The binder, an antibody Fv, covered a patch of strands and adjoining loops on a T9SS type A sorting domain-containing protein from Hydrotalea. All structures and binding effects were computed with a model rather than measured.

Target sequence: MFPNPVRASLTIQLPDSIHLSNTFITITNLDGRRIITLHPNSLSPLISTTHWAAGMYLVTIYEGTKKIAVQQIIKYN

Starting design: VH: QVQLVESGGGLVKPGGSLRLSCAASGFTFSLYSMTWIRQAPGQGLEWVSYINNEGELIYYADSVKGRFTISRDNAKNSLFLQMNSLRVEDTAVYYCARLASTGSFPVWGQGTTVTVSS VL: DIQMTQSPSSLSASVGDRVTITCRASQSIGTLLNWYQQKPGKAPKLLIYAASSLQSGVPSRFSGSGSGTDFTLTISSLQPEDFATYYCQQFDYKGRFTFGQGTRLEIK

A model of the two together, with the target as the first chain:
Amino acid sequence: MFPNPVRASLTIQLPDSIHLSNTFITITNLDGRRIITLHPNSLSPLISTTHWAAGMYLVTIYEGTKKIAVQQIIKYN
Amino acid sequence: QVQLVESGGGLVKPGGSLRLSCAASGFTFSLYSMTWIRQAPGQGLEWVSYINNEGELIYYADSVKGRFTISRDNAKNSLFLQMNSLRVEDTAVYYCARLASTGSFPVWGQGTTVTVSS
Amino acid sequence: DIQMTQSPSSLSASVGDRVTITCRASQSIGTLLNWYQQKPGKAPKLLIYAASSLQSGVPSRFSGSGSGTDFTLTISSLQPEDFATYYCQQFDYKGRFTFGQGTRLEIK
């Protein structure tokens, strides 16, 4: 996932082997509040982060019910 | 009332082991990332370890990597630090602390003292 | 790794003085810098988060400023209860947290 830290946008690179039709991505802040749930249309979805508060976020990638990746990112102003 | 309470500190010889516990109350523990932070006598604060809310992301300071293991039990509102192969330089007060989304620590325990001495 | 350097290491001041403590990061950290107060035998207490935001319950004589690499904690009028050690702290995207070495504030 890049860039990290982010300012205006985040690109999430998914594994080539993933089944996109069964994939969703969640983004939560460290206070546990879910910010975004997203169903990607490509292997490299782009997310606007312009309106995100500066701080730490967790990005979790699901294939079905299985977590396949968890990554921490930092939003700068 | 939001509270963190550490326990399990004590006196141990070099090469020994201790397990620290941190009991959380007054908030939904399973939503928060947690840390251990230590302070040697007369010294500053040193971060030791981090664990995210569900235990999938774990980080260690280089000084403890391979010797310490952080874990959590969200059903019991508990954070743990298993400390193996203890060294004299591990002597410190150990705090558990709750991480906020700003990367700050608004909630700390009272600390538990670990003394590693021959 | 990001290093945090506080200045001064210690200082003495009188009640009523304006006190300034600085923190320098070895690389830019945006505004994600936090300040803590610690009294002897106690856990640290969060004062300022995100460089300039005052934590709930902290007296308004405390303020923070800065961005990038240079940050300042200011006590506008020093009180007797402000005798303590002060730490700055940052975190990076690799999950590491770094504290400055501390600034010990003594009452003259």
């Amino acid at each position: 996932m890049f860039p990290n830290p982010v300012r205006a946008s985040l690109t999430i690179q998914l594994p080539d082997s993933i089944h996109l039709s069964n994939t969703f991505i969640t983004i939560t802040n460290l206070d546990g509040r879910r910010i975004i749930t997203l169903h990607p249309n490509s292997l490299s979805p782009l997310i606007s982060t312009t309106h995100w508060a500066a701080g730490m976020y967790l990005v979790t990638i699901y294939e079905g019910t299985k977590k396949i990746a968890v990554q921490q990112i930092i939003k700068y102003n | 009332q939001v509270q963190l309470v550490e326990s399990g500190g004590g006196l141990v010889k070099p090469g020994g082991s201790l397990r620290l516990s941190c009991a959380a109350s007054g908030f939904t523990f399973s939503l928060y990332s947690m840390t251990w932070i230590r302070q040697a006598p007369g010294q500053g604060l040193e971060w030791v370890s981090y664990i995210n809310n569900e235990g999938e992301l774990i980080y260690y300071a280089d000084s403890v990597k391979g010797r310490f293991t952080i874990s959590r039990d969200n059903a019991k509102n508990s954070l743990f630090l298993q400390m193996n192969s203890l060294r004299v330089e591990d002597t410190a007060v150990y705090y558990c602390a709750r991480l906020a989304s700003t990367g700050s620590f608004p909630v700390w325990g009272q600390g538990t003292t670990v003394t590693v001495s021959s | 790794d990001i290093q945090m350097t506080q200045s001064p290491s210690s200082l003495s001041a009188s009640v009523g003085d304006r006190v300034t403590i600085t923190c320098r990061a070895s690389q830019s950290i945006g505004t994600l810098l936090n300040w803590y107060q610690q009294k002897p035998g106690k856990a640290p207490k969060l004062l300022i988060y995100a460089a300039s935001s005052l934590q709930s319950g902290v007296p308004s004589r405390f303020s923070g400023s800065g961005s990038g690499t240079d940050f300042t904690l200011t006590i506008s009028s020093l009180q007797p209860e402000d005798f303590a050690t002060y730490y700055c702290q940052q975190f990076d995207y690799k999950g590491r947290f770094t504290f400055g070495q501390g600034t010990r504030l003594e009452i003259k």

Numbering is sequential along each chain, and residues without a heavy-chain or light-chain label belong to the target. The starting design served as the first running best.

## Mutant 1

Heavy-chain E54D was a predicted regression from the running best. This CDR-H2 residue kept its salt bridge to target K67, so the contacts did not explain the decline, although the shorter aspartate may have reached the lysine less comfortably.

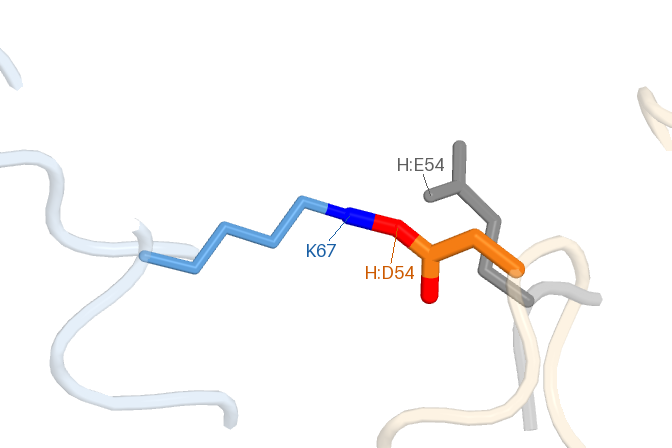
Heavy-chain E54D near target K67, with the old side chain gray, the new one orange and target residues blue. Each close-up shows one of several predicted models, with close polar atoms joined by dashes; the text counts only contacts that most of the models share.

## Mutant 2

For heavy-chain E56A, the computed binding verdict was unfavorable. The CDR-H2 glutamate had paired with K67 and rested against V70, whereas alanine only grazed V70. Heavy-chain L57 also lost contact with Q71, and light-chain T31 its hydrogen bond to N77. Removing the charge probably cost an anchor.

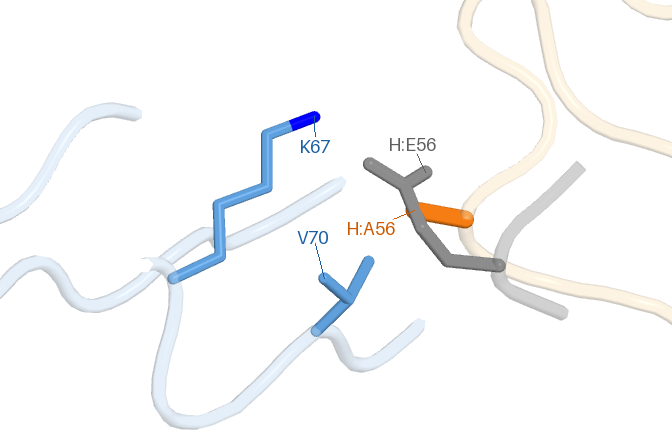
Heavy-chain E56A with target K67 and V70.

## Mutant 3

With heavy-chain Y32F + heavy-chain E56Y + light-chain L32F, predicted binding fell sharply. The original residues had met D31, K67/V70 and A54/G55/Y76, respectively. The mutant could not be placed reliably, and no single mutation could be blamed.

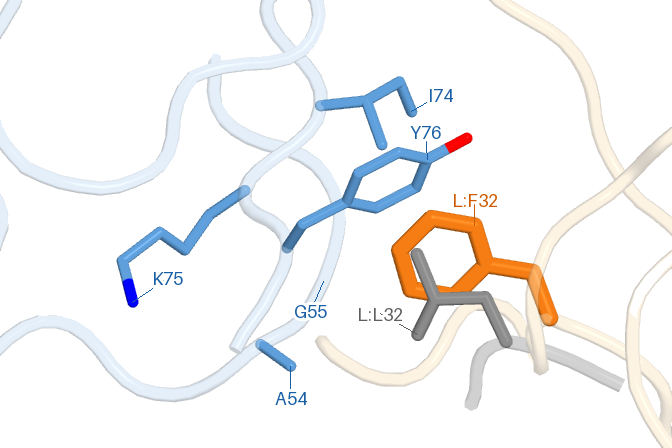
Light-chain L32F with target A54, G55, I74, K75 and Y76.

## Mutant 4

Once heavy-chain E54W + heavy-chain A100Y + light-chain Y93L were introduced, the Fv became a far weaker binder in the model. No dependable complex emerged. The mutations removed an acid facing K67, enlarged a CDR-H3 residue skirting L30 and D31, and replaced a CDR-L3 ring lying against N4, P5 and I74. Any of these might have contributed.

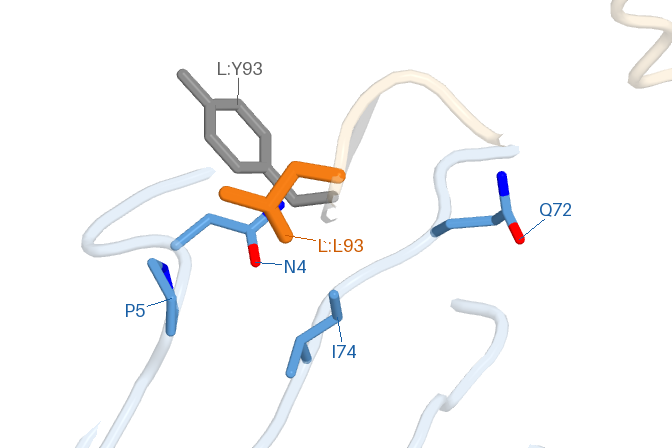
Light-chain Y93L with target N4, P5, Q72 and I74.

## Mutant 5

Light-chain L32W was a large predicted regression from the running best. The CDR-L1 leucine had nestled against A54, G55 and Y76, but with tryptophan the binding mode became uncertain. The indole was probably too bulky for a position so near the target backbone.

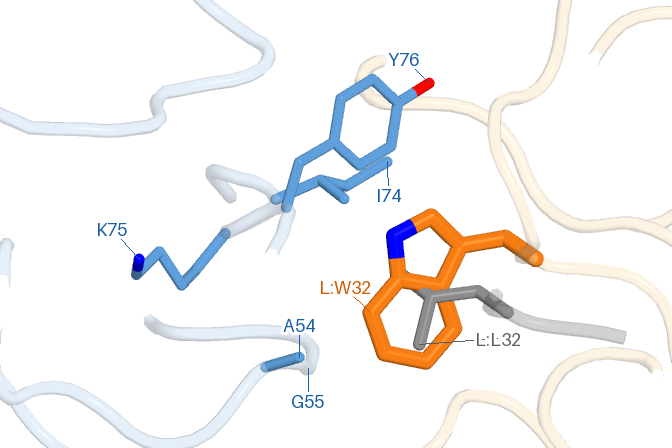
Light-chain L32W with target A54, G55, I74, K75 and Y76.

## Mutant 6

For heavy-chain Y50W + light-chain L32H + light-chain F97L, the modelled verdict was unfavorable. Histidine kept the leucine's contacts, reached I74 and hydrogen-bonded to the K75 backbone. However, heavy-chain position 50 lost its hydrogen bond to Q72 and light-chain position 97 its packing on M56, neither finding a stable replacement. Heavy-chain L99 also left M56, amid other shifts. Poorer coverage of this methionine may have outweighed the gains.

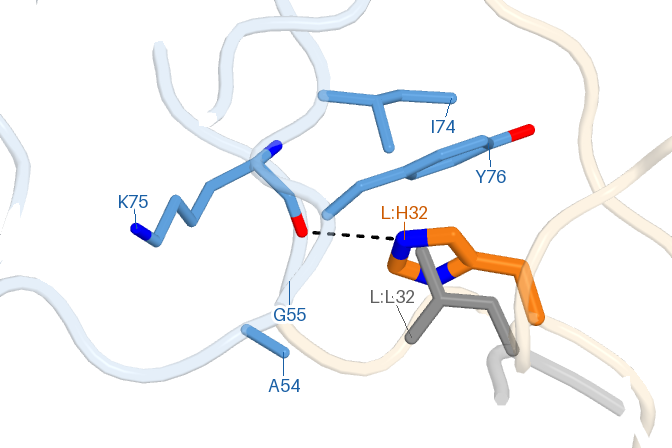
Light-chain L32H with target A54, G55, I74, K75 and Y76.

## Mutant 7

With heavy-chain L31S, predicted binding stayed put. Leucine and serine both merely brushed target L30, D31 and G32, suggesting that this CDR-H1 side chain contributed little.

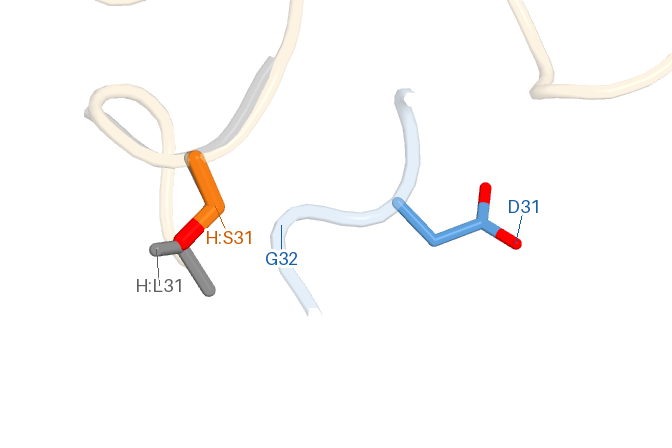
Heavy-chain L31S with target D31 and G32.

## Mutant 8

Once heavy-chain L31F + heavy-chain E54V + heavy-chain A100T were introduced, the Fv was expected to bind much more weakly. The model found no convincing placement. Valine could not replace the salt bridge to K67, a plausible cause, but the accompanying enlargements beside the target's L30–G32 loop were not tested separately.

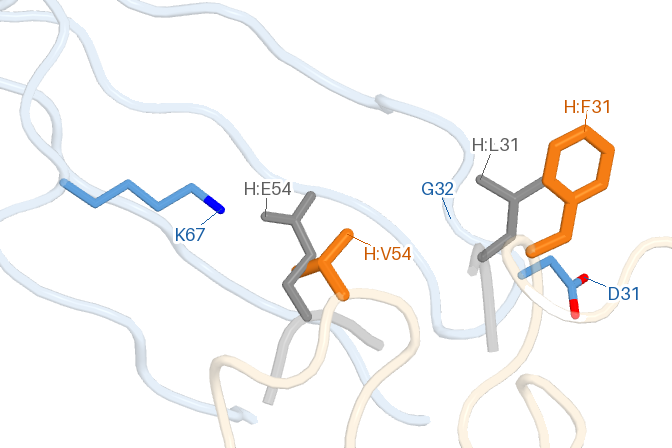
Heavy-chain L31F + heavy-chain E54V with target D31, G32 and K67.

## Mutant 9

Heavy-chain L99Y was a severe computed regression from the running best. The CDR-H3 leucine had lain against hydrophobic L30 and M56, and the mutant had no trustworthy pose. A longer, rigid ring with a polar tip probably did not fit there.

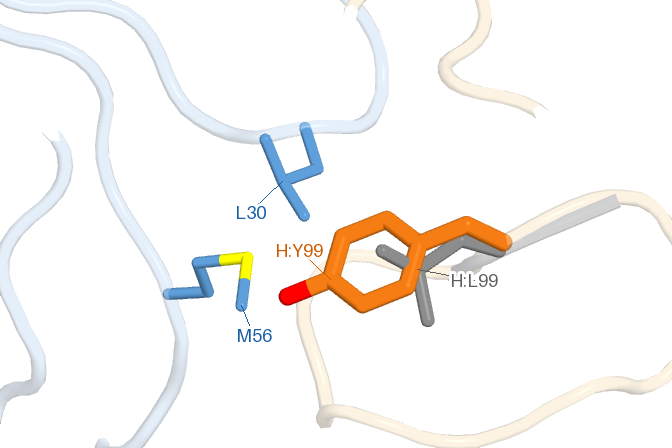
Heavy-chain L99Y, laid onto the earlier design's pose, with target L30 and M56.

## Mutant 10

For light-chain S28G, the predicted binding verdict was neutral. This CDR-L1 position had only marginal contact with Y76 before and after, so its hydroxyl appeared dispensable.

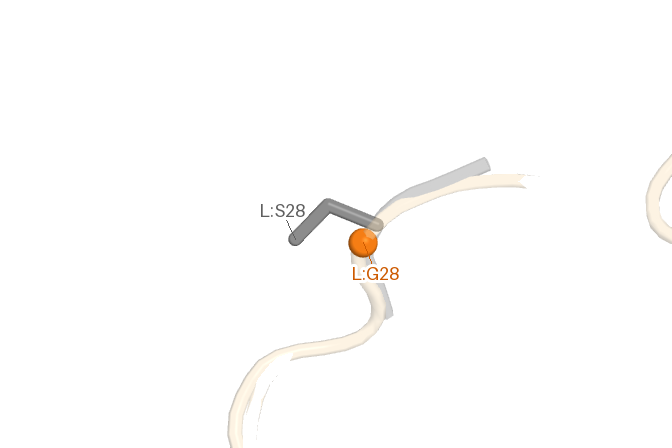
Light-chain S28G, with no target residue close enough to be drawn.

## Mutant 11

With heavy-chain Y32R, predicted binding went up. The CDR-H1 tyrosine had simply rested against target D31. Arginine preserved that contact and added a salt bridge, and this charge pairing was the likely source of the gain. The mutant became the running best.

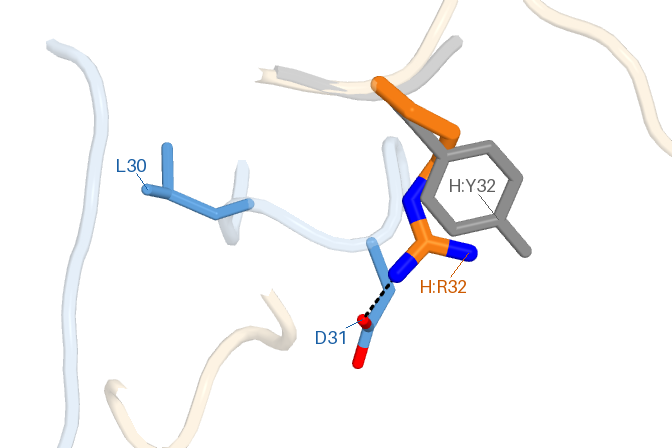
Heavy-chain Y32R with target L30 and D31.

## Mutant 12

Once light-chain F91Y was introduced, the Fv became a weaker binder in the model. Both rings packed against M56 and I74 from CDR-L3, so the contacts offered no explanation. The added hydroxyl may have been poorly accommodated among nonpolar neighbors.

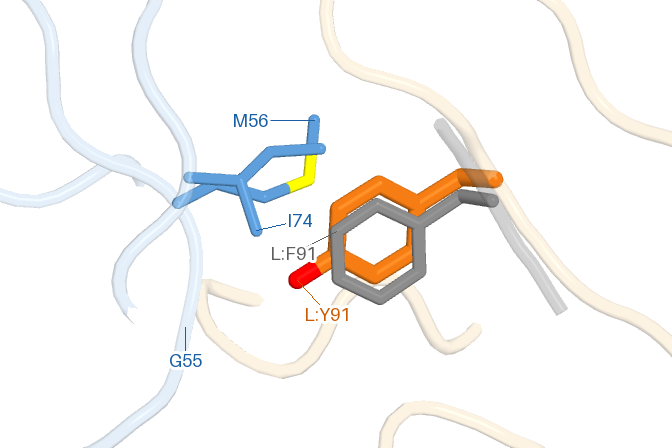
Light-chain F91Y with target G55, M56 and I74.

## Mutant 13

Heavy-chain N52S + light-chain T31S + light-chain Y93P gave essentially no predicted change from the running best. The serines remained peripheral, near L58 and N77, respectively. Proline kept the tyrosine's contacts with N4 and I74 and regained one with P5, while light-chain F97 returned to M56. An aromatic ring thus seemed unnecessary at light-chain position 93 in this combination. The mutations were not retained.

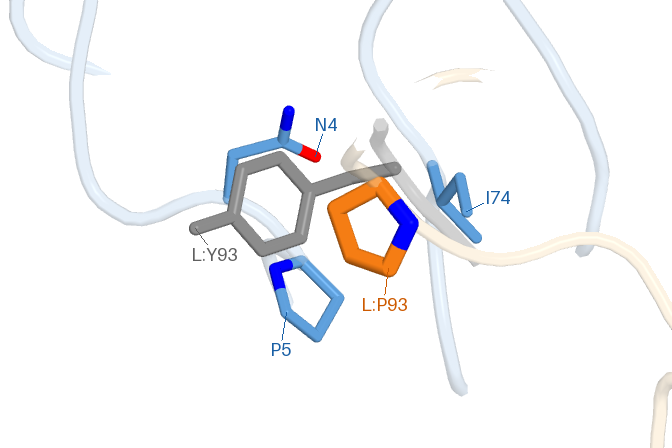
Light-chain Y93P with target N4, P5 and I74.

## Mutant 14

For heavy-chain N52S + heavy-chain E56D + light-chain F91I, the computed verdict was favorable. Serine skimmed L58 but no longer V70, and aspartate preserved the K67 salt bridge and V70 packing. Isoleucine still covered M56 and I74, and light-chain F97 regained M56. Smaller side chains may have let the surfaces settle together, although no mutation could be credited alone. All three were carried forward.

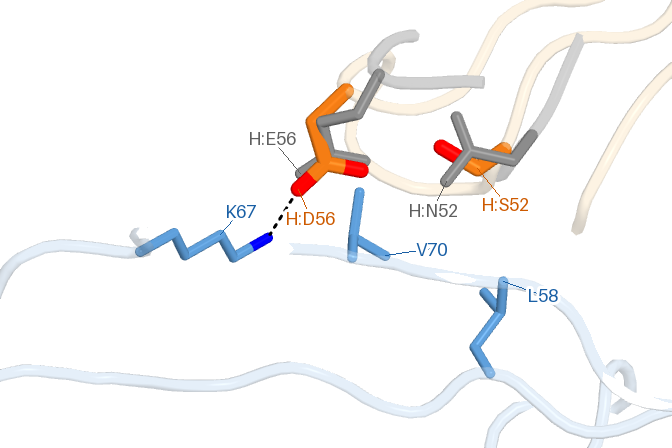
Heavy-chain E56D + heavy-chain N52S with target L58, K67 and V70.

## Mutant 15

With heavy-chain Y50W + light-chain S53N + light-chain I91P, modelled binding rose. The CDR-H2 tryptophan traded a hydrogen bond to Q72 for packing across L30, M56 and Q72. Proline stayed against M56 and I74, while light-chain position 53 remained without a lasting contact.

Heavy-chain S33 gained L30, heavy-chain Y59 gained Q72 and light-chain L32 gained I74, whereas heavy-chain L99 left M56 and heavy-chain S101 left L30. The same tryptophan had found no stable partner in mutant 6, so its fit probably depended on its neighbors, perhaps the smaller light-chain residue 91 or the retained light-chain F97. This mutant became the running best.

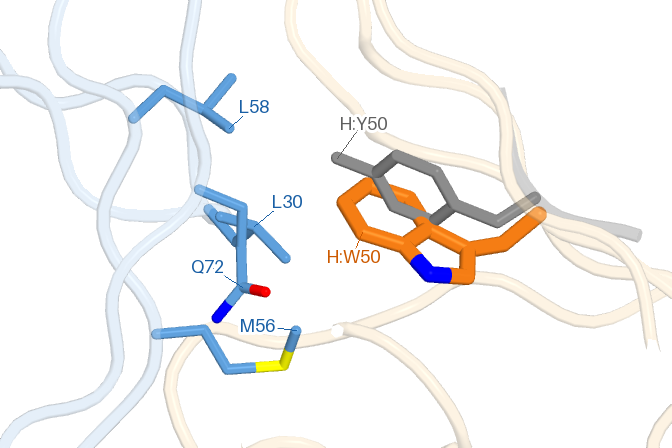
Heavy-chain Y50W with target L30, M56, L58 and Q72.

## Mutant 16

Once heavy-chain L31Q was introduced, the Fv was predicted to bind neither more nor less tightly. Glutamine only brushed the L30–G32 loop, as leucine and serine had. Light-chain Y93 lost its I74 contact without evident cost, and the mutation was not kept.

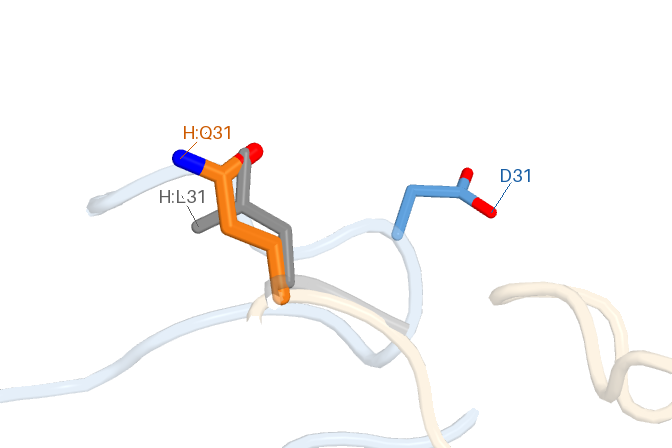
Heavy-chain L31Q with target D31.

## Mutant 17

Heavy-chain S101D was a predicted regression from the running best. The CDR-H3 serine had hydrogen-bonded to target D31 through both side chain and backbone. Aspartate kept the N29 packing and the main-chain bond to M56, but lost the bonds to D31 and placed a negative charge beside it, probably causing repulsion. Light-chain Y93 also slipped off I74.

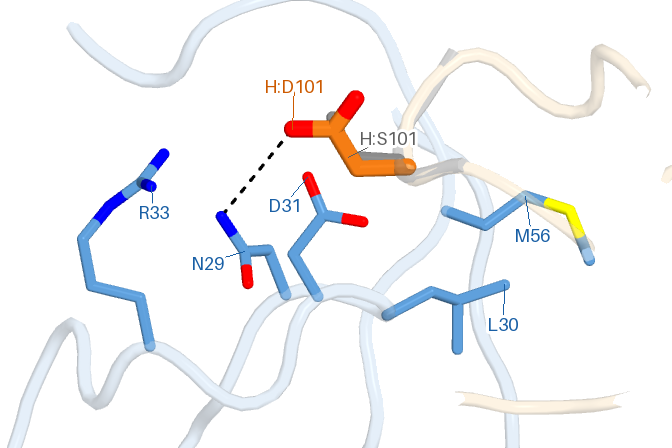
Heavy-chain S101D with target N29, L30, D31, R33 and M56.

## Overall best design

Mutant 15 was the overall best, with a confidently modelled interface and far better predicted binding than the start. It carried heavy-chain Y32R + Y50W + N52S + E56D and light-chain S53N + F91P.

Final design: VH: QVQLVESGGGLVKPGGSLRLSCAASGFTFSLRSMTWIRQAPGQGLEWVSWISNEGDLIYYADSVKGRFTISRDNAKNSLFLQMNSLRVEDTAVYYCARLASTGSFPVWGQGTTVTVSS VL: DIQMTQSPSSLSASVGDRVTITCRASQSIGTLLNWYQQKPGKAPKLLIYAASNLQSGVPSRFSGSGSGTDFTLTISSLQPEDFATYYCQQPDYKGRFTFGQGTRLEIK

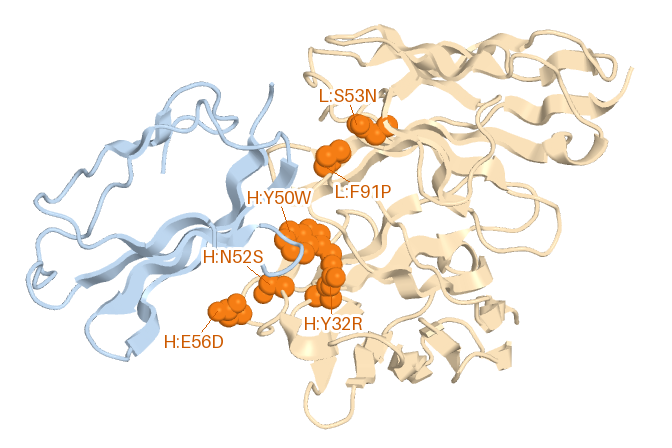
The final complex, with the target pale blue, the binder pale orange and side chains differing from the start as orange spheres.

The predictions favored complementary charges around a closely fitted hydrophobic center. Target D31 was best met by arginine at heavy-chain position 32 and a hydrogen-bonding serine at heavy-chain 101. Target K67 favored glutamate at heavy-chain 54 and an acid at heavy-chain 56.

Between these sites, L30, M56 and I74 were covered by heavy-chain W50 and L99 and light-chain P91, F97 and L32, although the tryptophan and proline were supported only in combination. Heavy-chain L57 along V70–Q72 and light-chain Y93 at N4/P5 extended the interface, while heavy-chain 31 and light-chain 28 tolerated the single substitutions tried.

The predictions argued against an acid beside target D31, removal of the acids facing K67, tyrosine at light-chain 91, and large aromatic rings in place of the leucines at heavy-chain 99 and light-chain 32.